Client: The target is a bacterial methylated-DNA--[protein]-cysteine S-methyltransferase.

Target sequence: MKKYPPFYQKAWKACMTIPPGQTRSYKWLAARAGNPKAARAAAIAMKNNPFAPLVPCHRVIRSDGSLGGYSGPGGIKRKMRLLRKESQRKKSNQ

Starting nanobody: QVQLVESGGGLVQAGGSLRLSCAASGSIFSDAIMGWYRQAPGKQRELVAAILGESLTLYADSVKGRFTLSRDNAKNTVYLQMNSLKPEDTAVYYCNVDQEKDYWGQGTQVTVSS

The two are predicted to dock like this:
Amino acid sequence: MKKYPPFYQKAWKACMTIPPGQTRSYKWLAARAGNPKAARAAAIAMKNNPFAPLVPCHRVIRSDGSLGGYSGPGGIKRKMRLLRKESQRKKSNQ
Amino acid sequence: QVQLVESGGGLVQAGGSLRLSCAASGSIFSDAIMGWYRQAPGKQRELVAAILGESLTLYADSVKGRFTLSRDNAKNTVYLQMNSLKPEDTAVYYCNVDQEKDYWGQGTQVTVSS
């Protein structure tokens, strides 16, 4: 049953639409969740994500290209390695 | 086969600045993660800063705002500009290239006196 704020639920659903090998900003996520000014709340929703890896919060980064926070096991380096691994699926010419 | 040559360490007073360089040679992948770790005596090696490919960066919270990682893609060289240095920044700093495996430099000592 849904005990989470509706904004968190919308943010998690938007996050699920990000394909492997792509990233989106927290600002994009907030807009997709219905409140384009709520990028900080979107970041908190990703931090509190109870549905990893089904909700792929590692695909959400800051608009300036920095990774932002990551509180899961393996730390922020794991987020980098996951992103690299997903982009490697397209290697064809190297 | 990757070789890493570190430079720029030394002794500096608190509040000062140093710039570390790491020149990487050999087969460097376009999606290599390059960066810096540090290790103080009796402590575990910790990540300081890293960059994935050309643009995705991270910094440890303890150095954010004071240290800046940059990369010269033409030379496969990464730089760590360290400003507002504190005694707790004293450590051996290791360059790291993470691609098919981890490659490490020999380390360069940074000592910050009060």
């Amino acid at each position: 049953m849904k005990k989470y704020p509706p904004f968190y639920q919308k943010a998690w659903k938007a996050c699920m639409t990000i394909p492997p090998g792509q990233t989106r900003s927290y600002k994009w996520l907030a807009a997709r969740a219905g409140n384009p000014k709520a990028a900080r709340a979107a970041a908190i929703a990703m931090k509190n994500n109870p549905f990893a890896p089904l909700v792929p919060c590692h695909r959400v980064i800051r608009s300036d290209g920095s990774l932002g926070g990551y509180s899961g096991p393996g730390g922020i380096k794991r987020k980098m390695r996951l992103l690299r691994k997903e982009s490697q699926r397209k290697k064809s010419n190297q | 086969q990757v070789q890493l040559v570190e430079s720029g360490g030394g002794l500096v007073q608190a509040g000062g600045s140093l710039r570390l360089s790491c020149a990487a040679s050999g087969s460097i992948f376009s999606d290599a993660i390059m960066g810096w770790y540090r290790q103080a005596p009796g402590k575990q090696r910790e990540l300081v800063a890293a960059i994935l490919g050309e643009s995705l960066t991270l910094y440890a919270d303890s150095v954010k705002g004071r240290f800046t990682l940059s990369r010269d893609n033409a030379k496969n060289t990464v730089y760590l500009q360290m400003n507002s240095l504190k005694p707790e920044d004293t450590a051996v700093y290791y360059c790291n290239v993470d691609q098919e495996k981890d490659y490490w430099g020999q380390g360069t000592q940074v000592t910050v006196s009060s």

Consultant: All structures and outcomes here come from a prediction model rather than measurement, and real binding may differ.

Client: Numbering each chain sequentially, what happens with I51L and L56D in the nanobody's CDR2?

Consultant: The variant comes out behind the starting design in the prediction. Neither has a reliable placement on the target, so contacts cannot explain the difference. The starting design remains the parent.

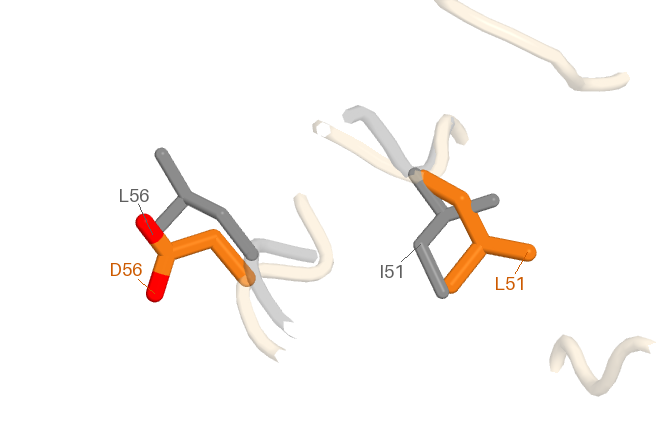
L56D and I51L, with no target residue near enough to draw; close-ups show old side chains in gray, new ones in orange and target residues in blue. These views use one predicted model apiece and draw its polar contacts as dashes; the text follows the consensus of the predictions, so the two can differ.

Client: What about N96F and D102E in CDR3?

Consultant: This is expected to be a weaker binder. An amide becomes an aromatic ring and an acid lengthens, but the placement stays uncertain and offers no explanation.

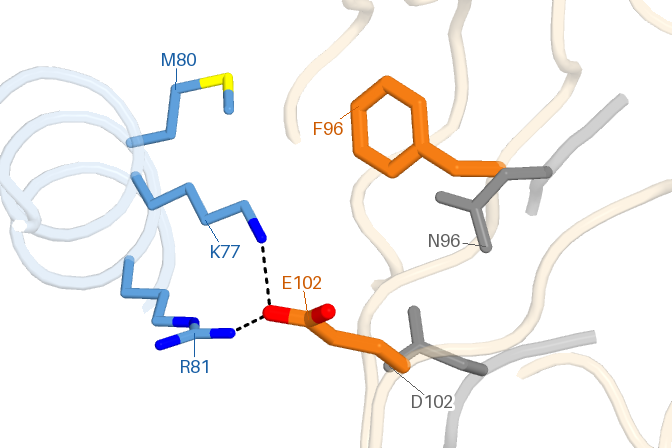
D102E and N96F, with target K77, M80 and R81.

Client: And I33S in CDR1, with L52Q and L56I in CDR2?

Consultant: The prediction puts it behind the parent. Two hydrophobic side chains turn polar, though without a settled pose I cannot say whether that matters.

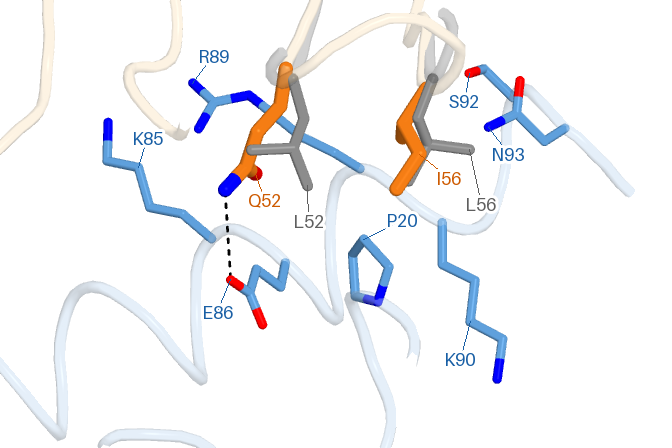
L56I and L52Q, old binder overlaid on the new pose, with target residues including K85, E86 and R89.

Client: How do D31Q and I33L in CDR1 fare alongside L52F?

Consultant: They give a weaker predicted binder. There is still no dependable pose to interpret, and the parent stays.

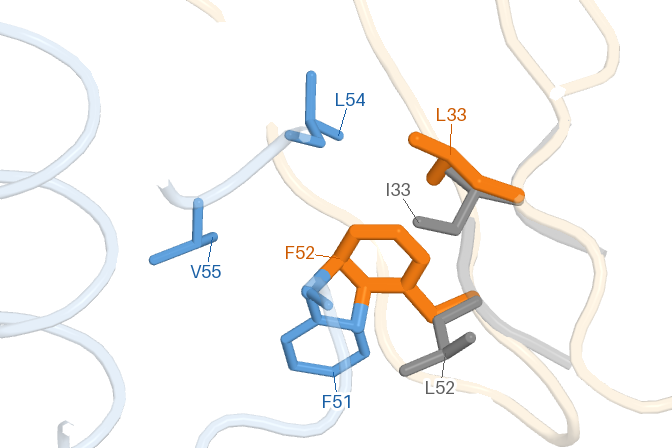
I33L and L52F, old binder overlaid on the new pose, with target F51, L54 and V55.

Client: What does L58W in CDR2 do alone?

Consultant: The modelled interface improves. A credible pose appears, with W58 resting against I76 in a target helix. The broad indole probably covers hydrophobic surface that leucine cannot. This variant becomes the parent.

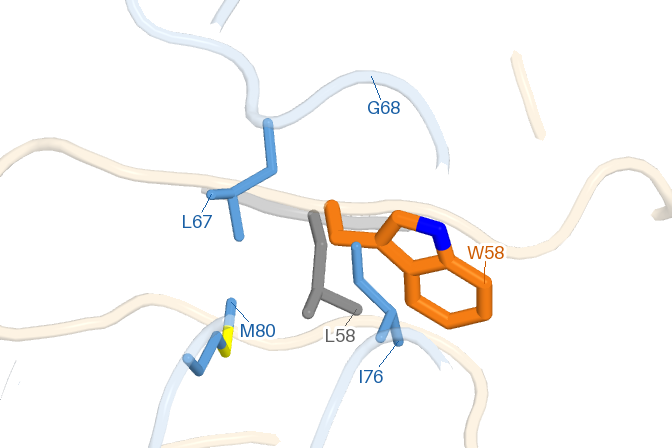
L58W, with target L67, G68, I76 and M80.

Client: Next, S55D, L56F and T57E in CDR2?

Consultant: The modelled interface deteriorates. Binder position 56 goes from touching target G65 and L67 to touching L67, M80, L83 and R84, while D55 only grazes R84. Position 57 loses its backbone hydrogen bond with target L67. Binder D31 gains a salt bridge to target R81 but gives up its contact with R84 and hydrogen bond to Q88, and binder I33 leaves R84. The shift may cost more than it gains, but no single mutation can be blamed.

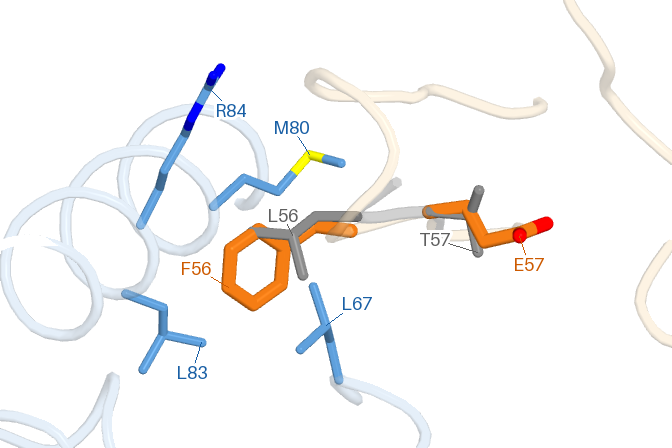
L56F and T57E, old binder overlaid on the new pose, with target L67, M80, L83 and R84.

Client: Take S55D and W58L, with K101G in CDR3.

Consultant: That falls far behind in the prediction, and the pose becomes unreliable. In the parent, S55 only brushes target G65 and K101 has no consistent contact, so removing W58 from target I76 is the likeliest cause.

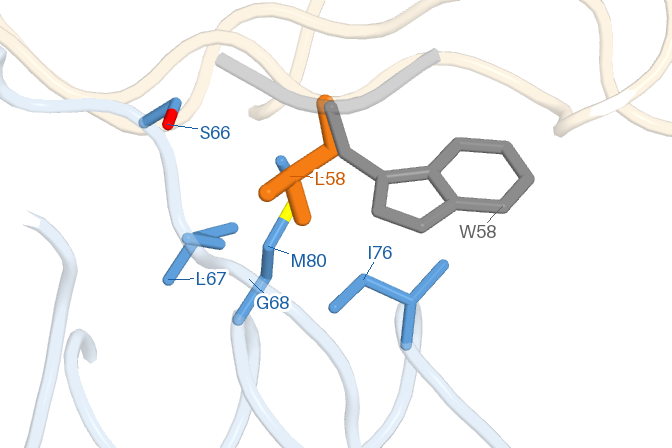
W58L, overlaid on the parent's pose, with target residues including L67, I76 and M80.

Client: What comes of A50M and T57H in CDR2?

Consultant: A stronger binder is expected. Binder A50 touched just M80 on the target, whereas the long, flexible methionine reaches I76, K77 and M80. H57 keeps the backbone hydrogen bond with target L67, adds one with G65, and lies along the loop at D64, G65 and S66. Either mutation could contribute, and both enter the parent.

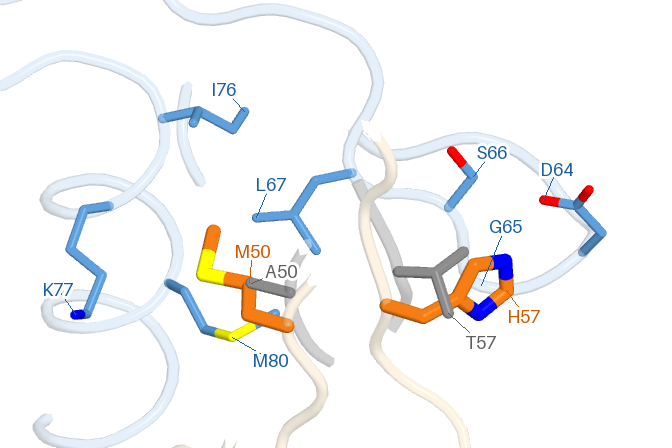
T57H and A50M, with the target's D64 to L67 loop, I76, K77 and M80.

Client: How about I51Y, S55P and L56N, also in CDR2?

Consultant: The modelled interface deteriorates sharply, leaving no trustworthy pose. Binder I51 and S55 had only glancing contacts, but L56 lay against target L67. Polar asparagine may suit that surface poorly, or the proline or bulky tyrosine may distort CDR2.

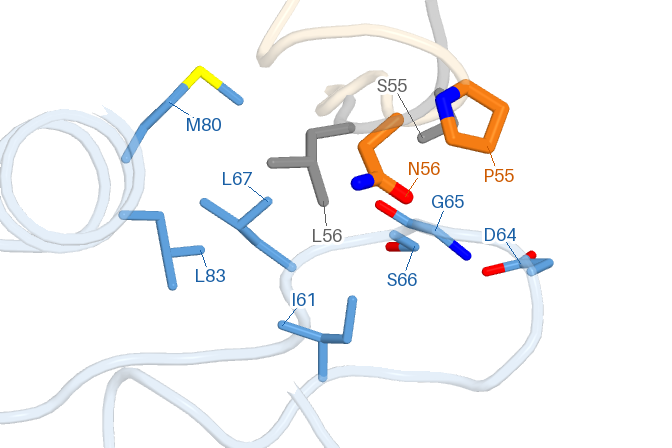
L56N and S55P, overlaid on the parent's pose, with target residues including G65, L67 and M80.

Client: And L52F, with D98E and E100D in CDR3?

Consultant: This one comes out ahead in the prediction. F52 covers target M80 and R84, as leucine did. E98 retains the salt bridges to target K77, R81 and R84 and a hydrogen bond to R84 involving backbone, while its packing moves from K77 to the arginines. D100, like E100, has no lasting contact. Binder L56 gains target M80, though I33 loses K77 and D102 loses its salt bridge to R81.

The ring and longer acid may fit the helix better, but their effects are not separated. L52F also appeared in an earlier losing variant, before there was a settled pose. All three mutations join the parent.

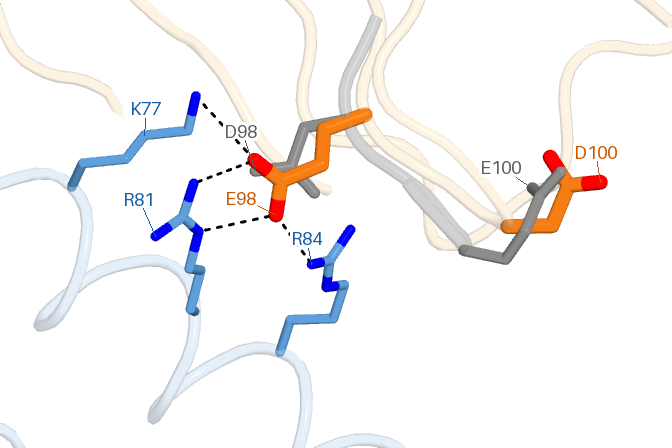
D98E and E100D, with target K77, R81 and R84.

Client: What is the effect of N96M?

Consultant: It is expected to be a much weaker binder. N96 hydrogen bonds to target K77, and methionine makes no stable contact in its place. Binder E98 also loses its K77 salt bridge and its backbone-mediated bond to R84, and D31 stops packing against R84. Binder Q99 picks up a hydrogen bond to R84. I infer that the small amide helps organize the polar network around the lysine.

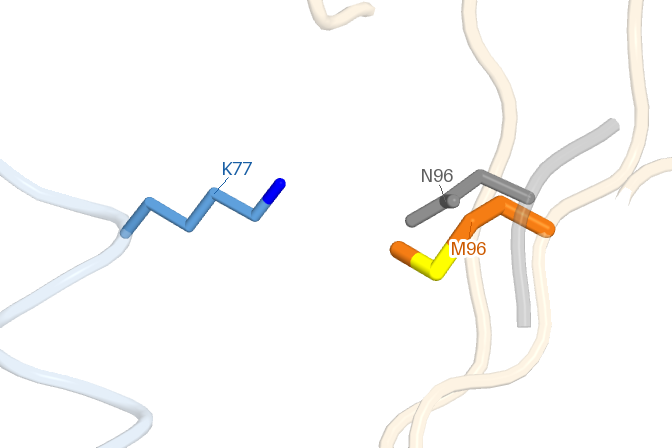
N96M, with target K77.

Client: Suppose D31L, W58M and N96D come together?

Consultant: The variant lands far behind in the prediction. L31 still touches target R84 and Q88 but loses the hydrogen bonds to them. M58 keeps contact with target L67 and I76 but, lacking the indole NH, drops the bond to G68's backbone. D96 turns a hydrogen bond with target K77 into a salt bridge. The lost hydrogen bonds may outweigh that gain, though N96D itself could be unhelpful.

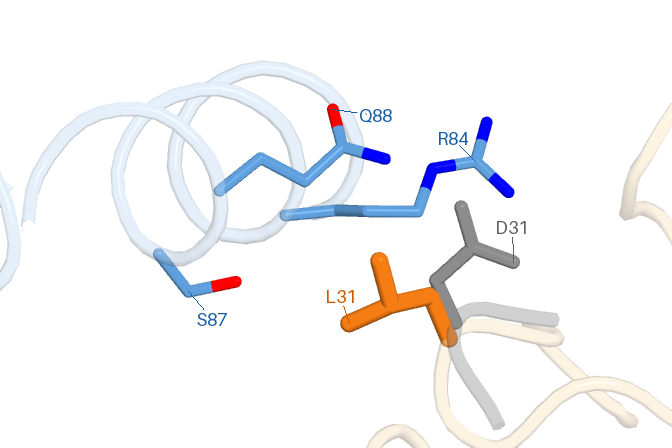
D31L, with target R84, S87 and Q88.

Client: What about F52L, W58L and E98D?

Consultant: The modelled interface deteriorates greatly, with no convincing pose left. These mutations shrink side chains facing target M80 and R84, L67 and I76, and the basic cluster, respectively. An earlier parent held a pose with L52 and D98, which points toward W58L.

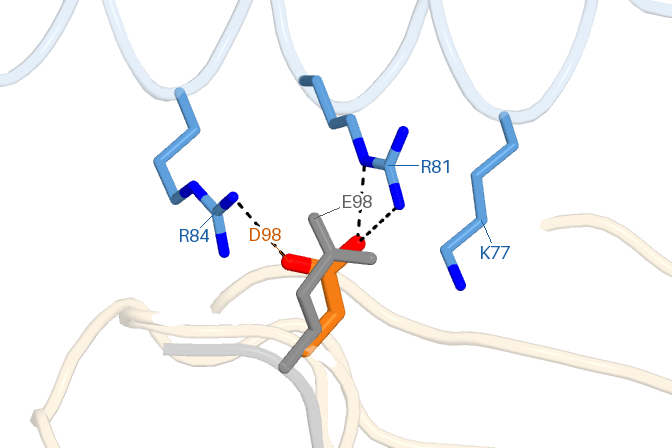
E98D, with target K77, R81 and R84.

Client: How does F52K with L56F turn out?

Consultant: Much weaker binding is predicted, and the placement becomes uncertain. Lysine puts positive charge where F52 met target M80 and R84, inviting repulsion from the arginine. Phenylalanine may also fit poorly where L56 sat among target L67, M80 and L83. Either could be responsible.

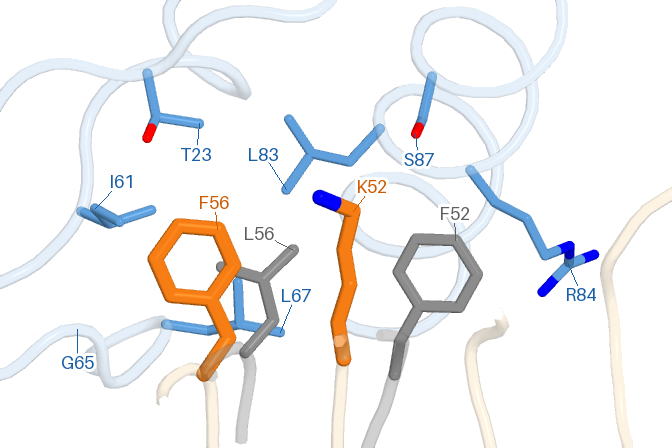
L56F and F52K, with target residues including L67, L83 and R84.

Client: And H57T by itself?

Consultant: The prediction places it far behind the parent. Threonine keeps the backbone hydrogen bond with target L67, but loses the one with G65 and the packing along D64, G65 and S66. This isolates histidine's value: its flat ring seems to seat CDR2 against the target loop.

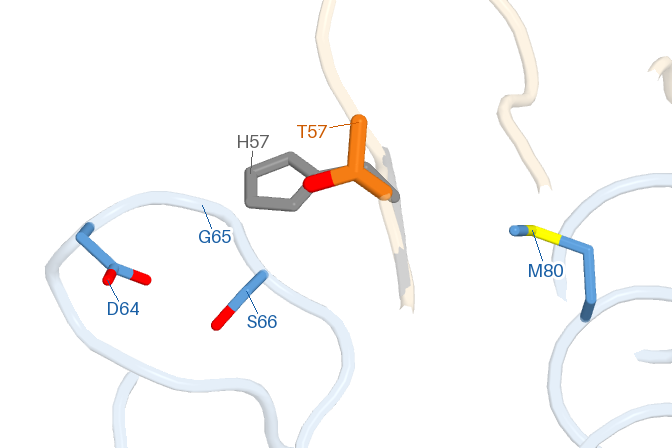
H57T, with target D64, G65, S66 and M80.

Client: What does I33E do?

Consultant: The modelled interface deteriorates severely, and no reliable pose survives. I33 lay against target M80, R81 and R84. An acid might look attractive near arginines, but this position apparently needs nonpolar contact with the methionine and the arginines' hydrocarbon stems.

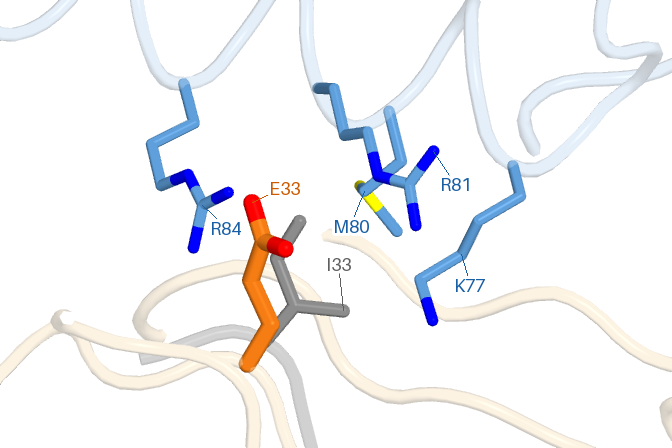
I33E, overlaid on the parent's pose, with target K77, M80, R81 and R84.

Client: Consider D31G, F52L and W58Y.

Consultant: That is expected to be a far weaker binder. G31 keeps the backbone-mediated hydrogen bond to target R84, but loses the packing there and its contacts with Q88. L52 still meets target M80 and R84. Y58 touches target I76 without the L67 contact or G68 hydrogen bond, and binder L56 loses M80. The losses may add up, and tyrosine does not reproduce tryptophan's contacts here.

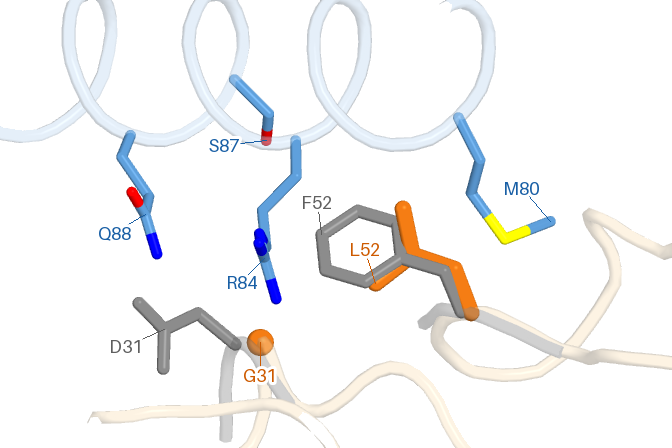
F52L and D31G, with target M80, R84, S87 and Q88.

Client: What happens with H57I and E98D?

Consultant: They come out far behind in the prediction. I57 keeps only the backbone bond with target L67, and binder W58 loses its bond to G68. D98 preserves the salt bridges, binder D102 adds others to target K77 and R81, and binder L56 gains target I61. Those additions do not compensate. Given the H57T result, losing histidine is the likelier cause.

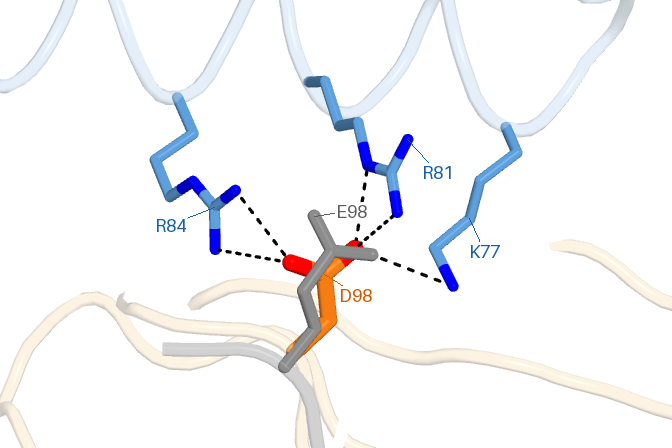
E98D, with target K77, R81 and R84.

Client: And H57I, W58L and E98D together?

Consultant: Again the modelled interface deteriorates greatly against the parent, this time without a dependable pose. The previous variant had one and differs only in keeping W58, which supports tryptophan's role as an anchor on target L67 and I76.

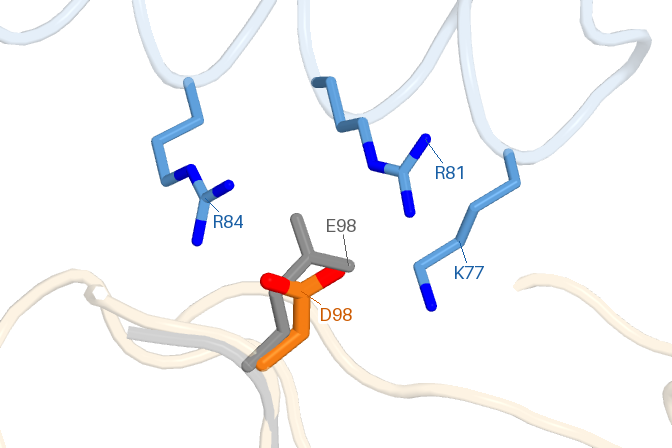
E98D, overlaid on the parent's pose, with target K77, R81 and R84.

Client: Which design is best overall?

Consultant: The one carrying A50M, L52F, T57H, L58W, D98E and E100D. It comes out far ahead of the start in the prediction, although its modelled interface is only moderately certain.

Final sequence: QVQLVESGGGLVQAGGSLRLSCAASGSIFSDAIMGWYRQAPGKQRELVAMIFGESLHWYADSVKGRFTLSRDNAKNTVYLQMNSLKPEDTAVYYCNVEQDKDYWGQGTQVTVSS

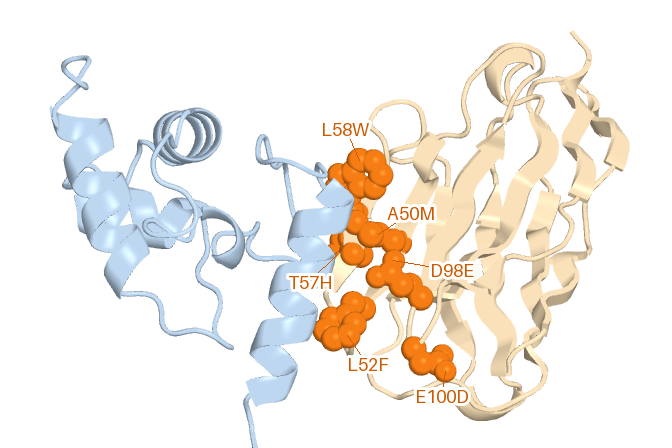
The whole final complex, target pale blue and binder pale orange, with side chains that differ from the start as orange spheres.

Client: What does this target want from a binder?

Consultant: The predictions favor hydrophobic cover over target L67, I76, M80 and L83, with polar partners around it. On the binder, the clearest support is for tryptophan at 58, combining bulk with a hydrogen bond to target G68; histidine at 57, along the target loop; nonpolar isoleucine at 33, against M80; and asparagine at 96, bonding to K77.

Binder M50, F52 and L56 complete the hydrophobic cover, E98 pairs with target K77, R81 and R84, and D31 bonds to target R84 and Q88, though none was varied alone. In the nanobody framework, Y37 also bonds to target K77, while K64 sits near the like-charged target R62, an untested possible liability.

The predictions argue against shrinking binder position 58, putting threonine or isoleucine at 57, making 96 hydrophobic, or placing an acid at 33 and, less certainly, lysine at 52. Despite the target's basic helix, extra salt bridges do not rescue variants that give up close packing and hydrogen bonds.